Student: This site on a bacterial YgjP-like metallopeptidase domain-containing protein mixes greasy helical side chains with charges of both signs. How can a 93-residue minibinder cover the former while satisfying the latter?

The target is: MSNKEFKDRVLSWAKIINVNPKEIQIRKMKRKWASCSSNGRLSFNEELLCQSLEFIDYVIVHELLHLRYPTHNKMFKLMLDIYLKEAEKIK

The starting binder is: MREFTEEEREMYERLREAFREFMRENMDKIDEFAEKYADEEDKMSDEEFKEKFLEFMEENVPDYGGHFDVLEFLVNGGTFQEYLEKLLEELEQ

Predicted complex (target, then binder):
């Protein structure tokens, strides 16, 4: 997946979830797949672009939800589960 | 599990898009729930929290398209594919 394709996918998910990231970066990251700054900047590990679409979507939705729920509280977990279950591909 | 027909795949996508719009239109109510229970969620089980969420949404969100039924199904551990299969079974009567 190209950087442009990945950023377009993040923006598509942002529209679905109704959040507005201030910036989307793809960069080398040592110990994480992604991070979300307090000012709304999302950073994604460049190695993520080589993973399965299922894992890519999981990481994208996870980080986008931090724009609304800063911690992994019950609300965060609930909303994450809802969006991932509605995104499941039909076989 | 059989393959869905093209018509069934189109119905799935329409249902998913409608559900996404339902969630977006009611995000203010979802945020209201999150604020109301912010200090209490650590005091309840995951299942109790889910029950409070569904109760709040049922009481505060109009359900003129059956979208609450979809929400409830997903919250209780179902998937969109399973929901579609249930609907198709009902239509076969």
């Amino acid at each position: 997946m190209s950087n442009k394709e990945f950023k377009d996918r993040v923006l598509s998910w942002a529209k679905i979830i109704n959040v507005n990231p201030k910036e989307i970066q793809i960069r080398k990251m040592k110990r994480k797949w992604a991070s979300c700054s307090s000012n709304g900047r999302l950073s994604f590990n460049e190695e993520l672009l080589c993973q399965s679409l299922e894992f890519i979507d999981y990481v994208i939705v996870h980080e986008l939800l931090h724009l609304r729920y800063p911690t992994h509280n019950k609300m965060f977990k609930l909303m994450l589960d809802i969006y991932l279950k509605e995104a499941e591909k039909i076989k | 599990m059989r393959e869905f027909t093209e018509e069934e795949r189109e119905m799935y996508e329409r249902l998913r898009e409608a559900f996404r719009e339902f969630m977006r239109e009611n995000m203010d109510k979802i945020d209201e729930f999150a604020e109301k229970y912010a200090d209490e969620e650590d005091k309840m089980s995951d299942e109790e929290f889910k029950e409070k969420f569904l109760e709040f949404m049922e009481e505060n969100v109009p359900d003129y398209g059956g979208h609450f039924d979809v929400l409830e199904f997903l919250v209780n551990g179902g998937t969109f594919q399973e929901y579609l299969e249930k609907l198709l079974e009902e239509l076969e009567q």

Tutor: We can compare binder substitutions to see. Every structure and binding effect here is a computed, presumably reasonable guess, not a measurement.

Student: The first trial is p.Leu74Ile + p.Phe80Leu. Both original residues touch target Glu86, and Leu74 also meets Lys85. Is predicted affinity intact?

Tutor: It actually increases, making this the running best. Ile74 packs against target Ile82 and Lys85, while Leu80 keeps Glu86 and forms a backbone hydrogen bond with Lys85. The pair may seat the binder more snugly.

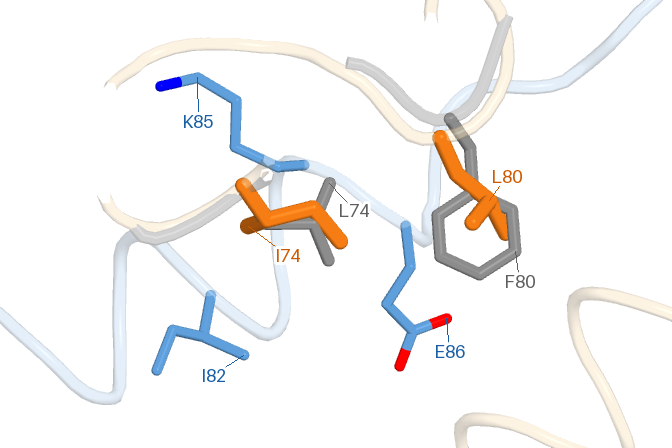
Substitutions p.Leu74Ile + p.Phe80Leu near target Ile82, Lys85 and Glu86, with old side chains gray, new ones orange and target residues blue. The close-ups each come from a single predicted structure, whose polar contacts are dashed; some don't hold up in repeat predictions, and the text doesn't count them.

Student: Is p.Tyr12Asn + p.Phe49Ile a predicted gain-of-binding variant? Tyr12 touches target Ile90 and hydrogen-bonds to Glu88's backbone; Phe49 lies against target Lys74, Met75 and Leu78.

Tutor: No, it is predicted to lose binding. Asn12 keeps only Ile90, and Ile49 makes no lasting contact. The smaller side chains probably leave greasy surface uncovered.

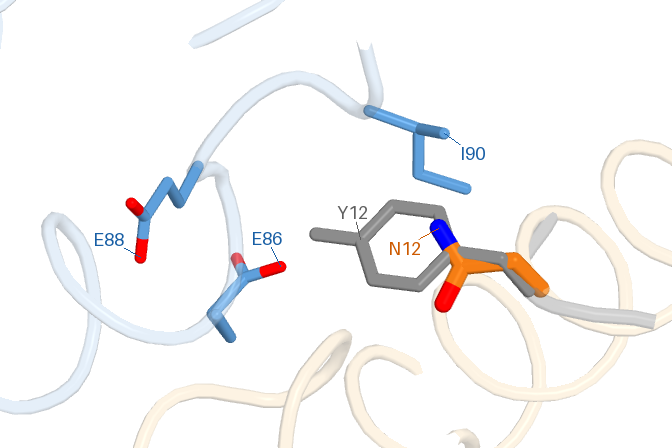
Substitution p.Tyr12Asn near target Glu86, Glu88 and Ile90.

Student: Is p.Phe49Ser + p.Phe53His worth synthesizing for tighter binding? Between them, these phenylalanines cover target Lys74, Met75, Leu78 and Ile82.

Tutor: No, predicted binding is far worse. No reliable bound arrangement emerges, so new contacts cannot be read. Polar replacements presumably suit this hydrophobic patch poorly.

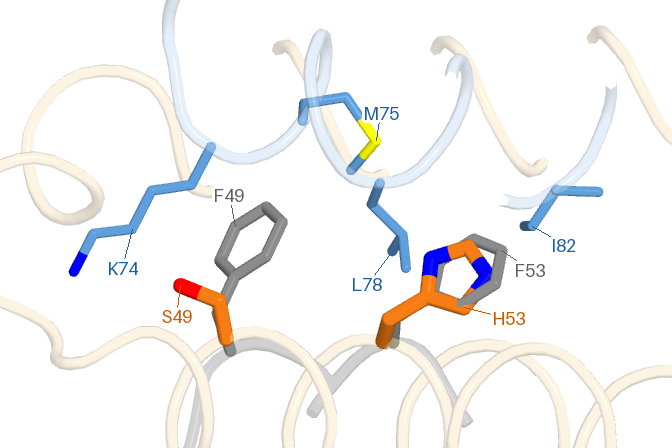
Substitutions p.Phe49Ser + p.Phe53His near target Lys74, Met75, Leu78 and Ile82.

Student: What affinity change is expected for p.Glu41Met + p.Gln81Val? Glu41 hydrogen-bonds to target Asn73 and Lys74's backbone; Gln81 touches target Ile90.

Tutor: An increase, so both join the running best. Met41 packs against target Asn73, Lys74 and Met75, binder Asp42 takes over the backbone hydrogen bond, and Val81 meets target Glu88. Added nonpolar contact may help, though neither substitution is isolated.

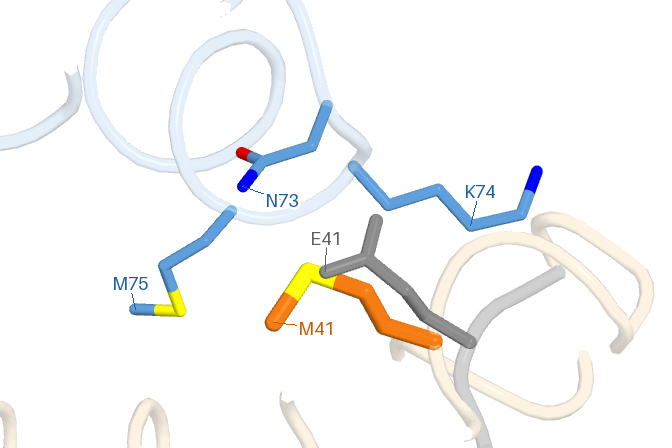
Substitution p.Glu41Met near target Asn73, Lys74 and Met75.

Student: Does p.Met27Gln + p.Asp42Tyr leave predicted affinity intact? Met27 leans on target Arg68, while Asp42 touches target Asn73 and bonds to Lys74's backbone.

Tutor: Yes, it is essentially intact, and the running best stays. Gln27 still meets Arg68. Tyr42 keeps Asn73 but drops the hydrogen bond, which therefore seems dispensable.

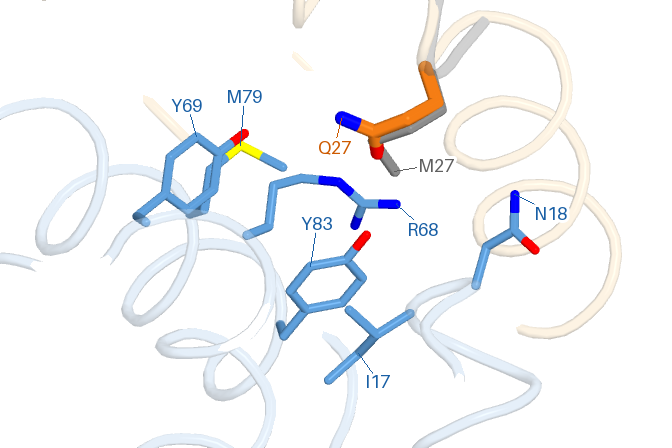
Substitution p.Met27Gln near target Arg68, Tyr69 and Met79.

Student: Should p.Asp42Tyr + p.Asp46Glu count as a predicted gain? Asp42 bonds to the backbone of target Lys74, and Asp46 pairs with its charge.

Tutor: No, modelled binding is neutral. Tyr42 only grazes Lys74, while the longer Glu46 forms a salt bridge with target Lys77 instead, perhaps an even trade.

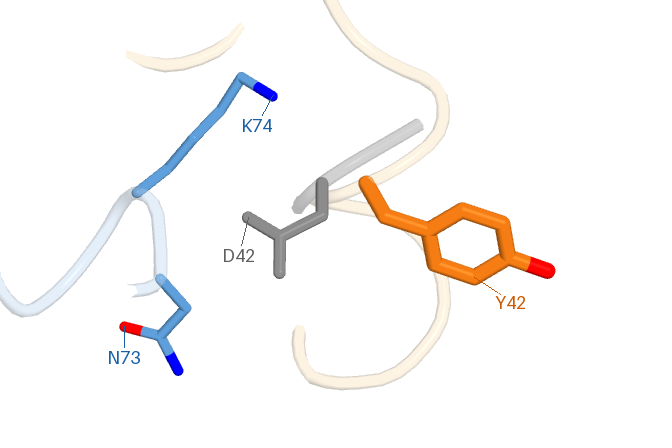
Substitution p.Asp42Tyr near target Asn73 and Lys74.

Student: Would p.Tyr12Phe + p.Ile74Leu be worth making? Tyr12 contacts target Ile90 and Glu88's backbone; Ile74 contacts target Ile82 and Lys85.

Tutor: Probably not; predicted binding looks unchanged. Phe12 keeps Ile90 without the hydrogen bond, and Leu74 only brushes the target. Neither the tyrosine hydroxyl nor isoleucine's particular shape appears essential.

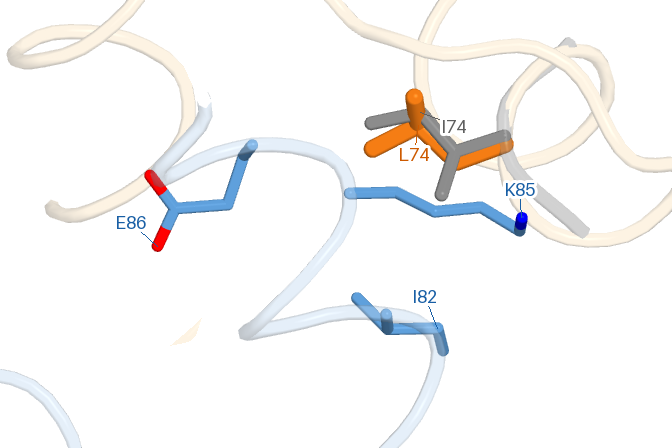
Substitution p.Ile74Leu near target Ile82, Lys85 and Glu86.

Student: What change is expected from p.Arg16Tyr + p.Arg20His? Arg16 skims target Glu86, Ala87 and Glu88; Arg20 packs against target Ile16 and forms a salt bridge with Glu86.

Tutor: A decrease in predicted affinity. Tyr16 meets target Glu86 and Ile90, and His20 meets Ile16 and Tyr83, but the salt bridge disappears. Removing positive charge beside the glutamates is a plausible cause.

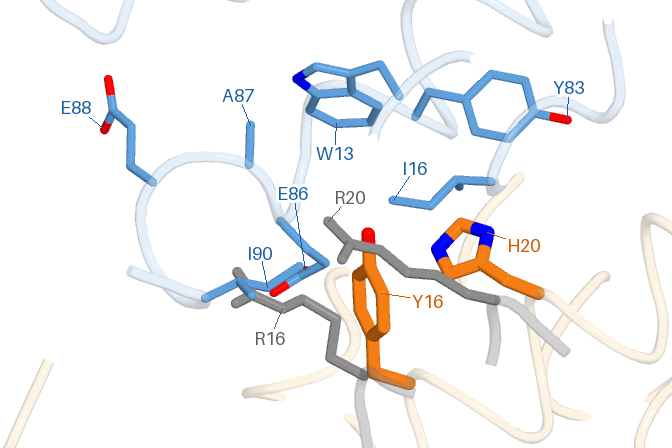
Substitutions p.Arg16Tyr + p.Arg20His near target Ile16, Tyr83, Glu86 and Ile90.

Student: Does modelled affinity survive p.Met41Gln + p.Phe49Tyr? Both current residues touch target Lys74 and Met75, with Met41 also reaching Asn73 and Phe49 reaching Leu78.

Tutor: Yes, it is predicted to hold about level. Tyr49 preserves the ring's contacts, suggesting that either aromatic serves. Gln41 gives up Met75 but bonds to Lys74's backbone in place of binder Asp42, which may compensate.

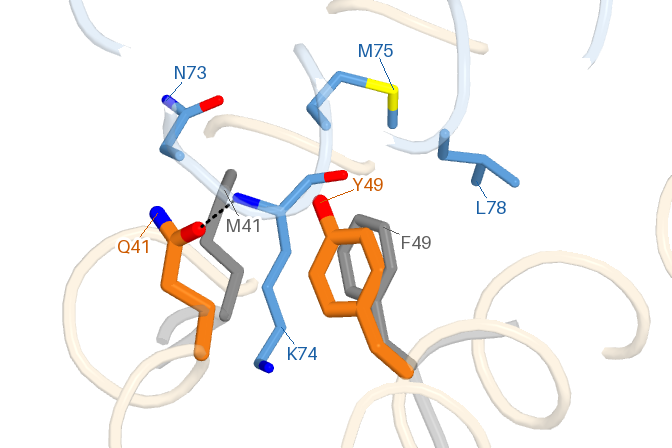
Substitutions p.Met41Gln + p.Phe49Tyr near target Asn73, Lys74, Met75 and Leu78.

Student: Is p.Ser45Arg + p.Thr79Tyr predicted to gain binding? These loop residues lightly touch the target, Ser45 at Lys74 and Thr79 at Lys85 and Glu88.

Tutor: No, the prediction is neutral. Arg45 stays peripheral, while Tyr79 rests against Lys85 and Glu88. Contact with such flexible, charged side chains may be worth little.

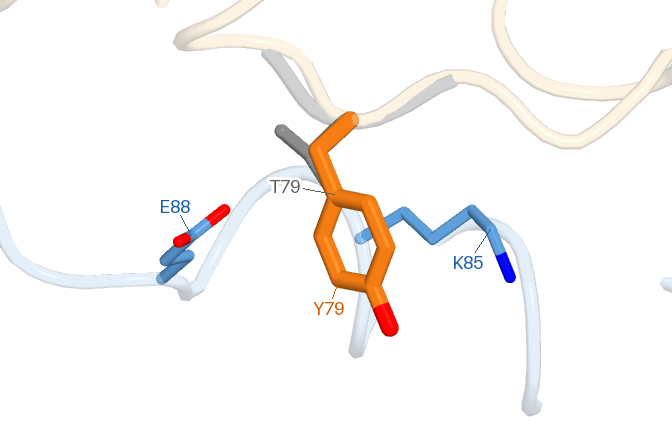
Substitution p.Thr79Tyr near target Lys85 and Glu88.

Student: Does p.Phe4Tyr + p.Arg16Asp merit synthesis? Phe4 sits on target Ile90, and Arg16 skirts target Glu86 through Glu88.

Tutor: No, it is expected to bind worse. Tyr4 retains Ile90, but Asp16 puts a negative charge near Glu86, so repulsion is the likelier explanation.

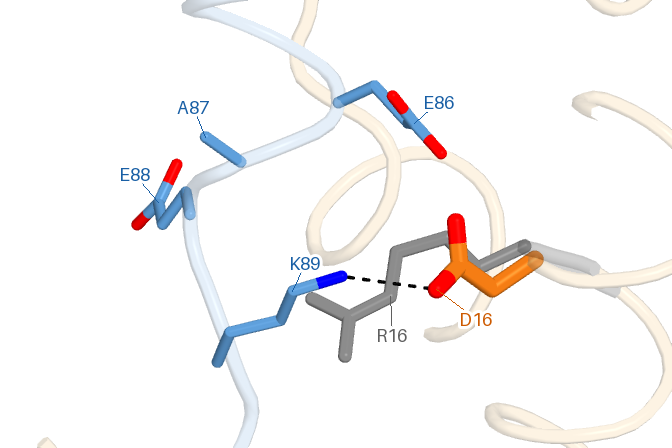
Substitution p.Arg16Asp near target Glu86, Ala87, Glu88 and Lys89.

Student: What is the expected affinity change for p.Asp42Asn + p.Leu80Phe? Asp42 contacts target Asn73 and Lys74; Leu80 touches target Glu86 and bonds backbone to backbone with Lys85.

Tutor: A decrease. Asn42 keeps the same contacts. Phe80 packs against Lys85 and Glu86 but loses its backbone bond, and binder Val75 leaves target Ile82. The bulkier ring may unsettle this region, consistent with the first trial.

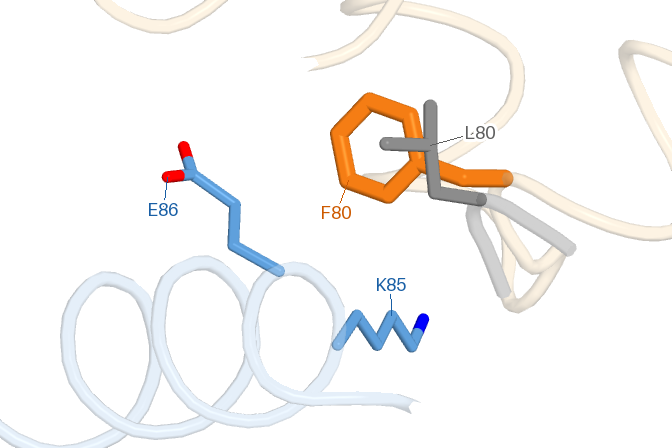
Substitution p.Leu80Phe near target Lys85 and Glu86.

Student: Does p.Arg20Glu + p.Ala34Lys preserve predicted affinity? Arg20 touches target Ile16 and pairs with Glu86; Ala34 touches target Met75.

Tutor: No, predicted affinity drops. Lys34 keeps Met75 and adds target Tyr69. Glu20 still meets Ile16 but faces Glu86 with a like charge, probably turning attraction into repulsion.

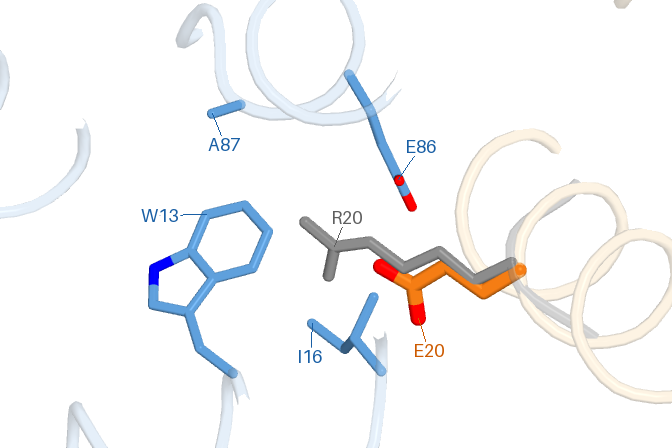
Substitution p.Arg20Glu near target Ile16 and Glu86.

Student: Would you call p.Asp42Ala + p.Val75Thr a predicted gain? Asp42 engages target Asn73 and Lys74, and Val75 packs against target Leu78 and Ile82.

Tutor: No, computed binding is about the same. Ala42 has no persistent contact, and Thr75 only brushes valine's partners. Binder Phe53 shifts from target Met75 to Ile82, possibly filling in.

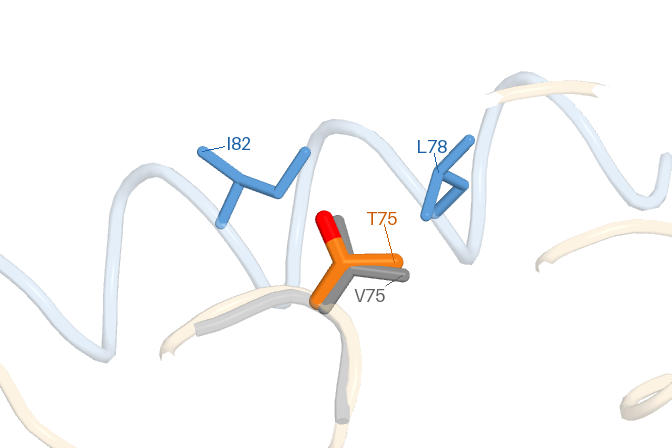
Substitution p.Val75Thr near target Leu78 and Ile82.

Student: Is p.Phe4Arg + p.Phe53Ile worth synthesizing? Phe4 touches target Ile90; Phe53 covers target Met75 and Leu78.

Tutor: No, it is predicted to bind far worse. Both replacements keep those partners, so their own contacts do not explain it. Elsewhere, binder Val75 loses target Ile82, and binder Ile74 and Leu80 lose their contacts with target Lys85. Perhaps the ring at 53 supports the surrounding packing.

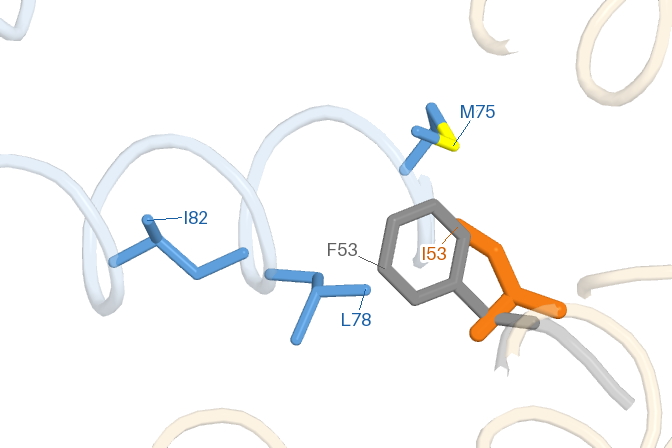
Substitution p.Phe53Ile near target Met75, Leu78 and Ile82.

Student: What should I expect from p.Arg20Glu + p.Ile74Arg? Arg20 contacts target Ile16 and Glu86, while Ile74 contacts target Ile82 and Lys85.

Tutor: A decrease in modelled affinity. Glu20 keeps only Ile16. Arg74 forms a salt bridge with Glu86 and bonds to Ile82's backbone, yet supplying the charge from there apparently cannot replace Arg20.

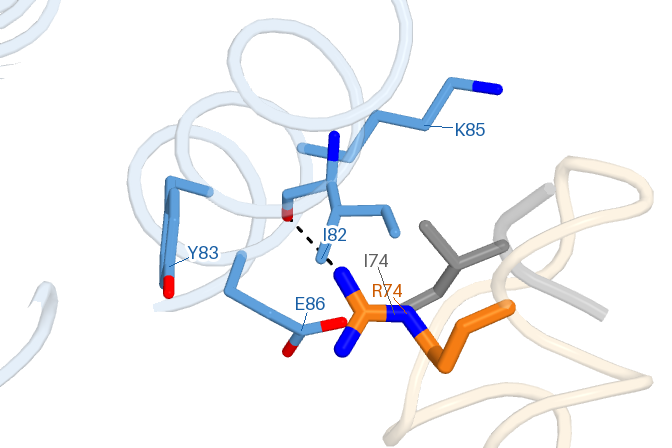
Substitution p.Ile74Arg near target Ile82, Lys85 and Glu86.

Student: Does p.Asp31Glu + p.Asp42Glu leave predicted affinity intact? Asp31 forms a salt bridge with target Arg68; Asp42 touches target Asn73 and bonds to Lys74's backbone.

Tutor: It actually rises, and both enter the running best. Glu31 keeps the bridge and now also packs against Arg68, while Glu42 preserves aspartate's contacts. Extra reach may help, as may glutamate's greater preference for helices.

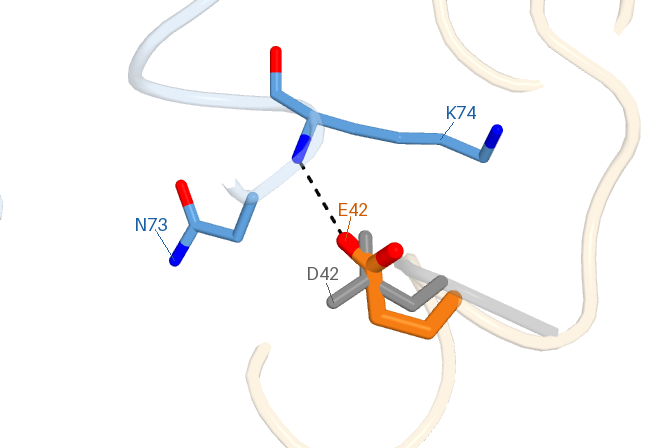
Substitution p.Asp42Glu near target Asn73 and Lys74.

Student: Is p.Glu42Ile + p.Phe53Leu a predicted gain-of-binding variant? Glu42 engages target Asn73 and Lys74, and Phe53 now spans target Leu78 and Ile82.

Tutor: No, the predicted loss is large. Ile42 has no stable contact, and Leu53 reaches only Leu78. Since position 42 tolerated lost contacts earlier, I suspect the missing ring more.

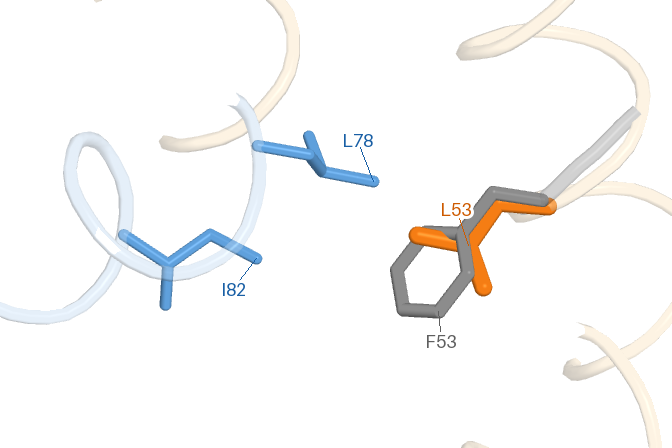
Substitution p.Phe53Leu near target Leu78 and Ile82.

Student: Should I make p.Arg20Lys + p.Glu42Phe for tighter binding? Arg20 touches target Ile16 and pairs with Glu86; Glu42 contacts target Asn73 and Lys74.

Tutor: No, predicted binding is far worse. Lys20 touches Ile16 and Glu86 without the salt bridge, and Phe42 finds no steady partner. Arginine's reach and broad guanidinium group may matter beyond charge, though Phe42 could share the blame.

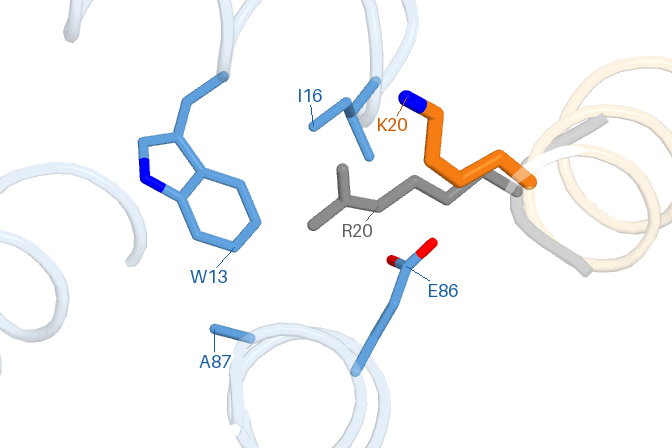
Substitution p.Arg20Lys near target Ile16 and Glu86.

Student: Which design is best overall?

Tutor: The one carrying p.Asp31Glu + p.Glu41Met + p.Asp42Glu + p.Leu74Ile + p.Phe80Leu + p.Gln81Val. It is predicted to bind far better than the start, with a confidently modelled interface.

Its sequence is: MREFTEEEREMYERLREAFREFMRENMDKIEEFAEKYADEMEKMSDEEFKEKFLEFMEENVPDYGGHFDVLEFIVNGGTLVEYLEKLLEELEQ

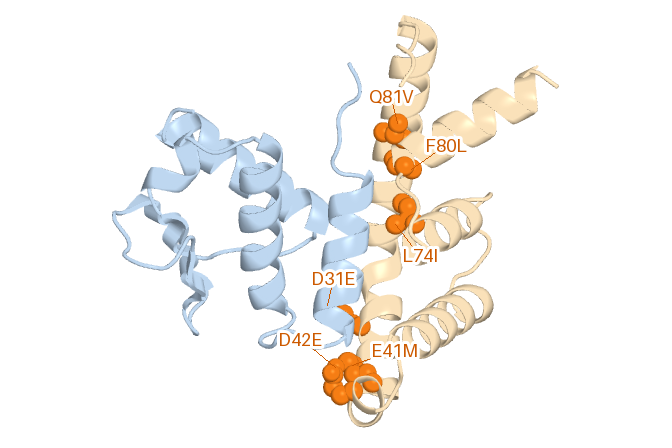
The whole final complex, with the target pale blue, the binder pale orange and side chains that differ from the start as orange spheres.

Student: So what does this target want from a binder?

Tutor: The predictions favor aromatic cover over target Met75, Leu78 and Ile82, from phenylalanine at binder position 53 and phenylalanine or tyrosine at 49. They favor Arg20 paired with target Glu86, Arg16 nearby, and Glu31 against target Arg68. Leucine looks preferable to phenylalanine at binder position 80, and an aromatic at 12 suits target Ile90. Met41, Glu42 and Val81 accompany predicted gains, while binder positions 27, 45, 46 and 79 appear forgiving.

Because substitutions come in pairs, individual credit remains an inference. Still, the predictions argue against giving up the rings at 49 and 53, replacing Arg20 even with lysine, or placing acidic side chains at 16 or 20 beside target Glu86.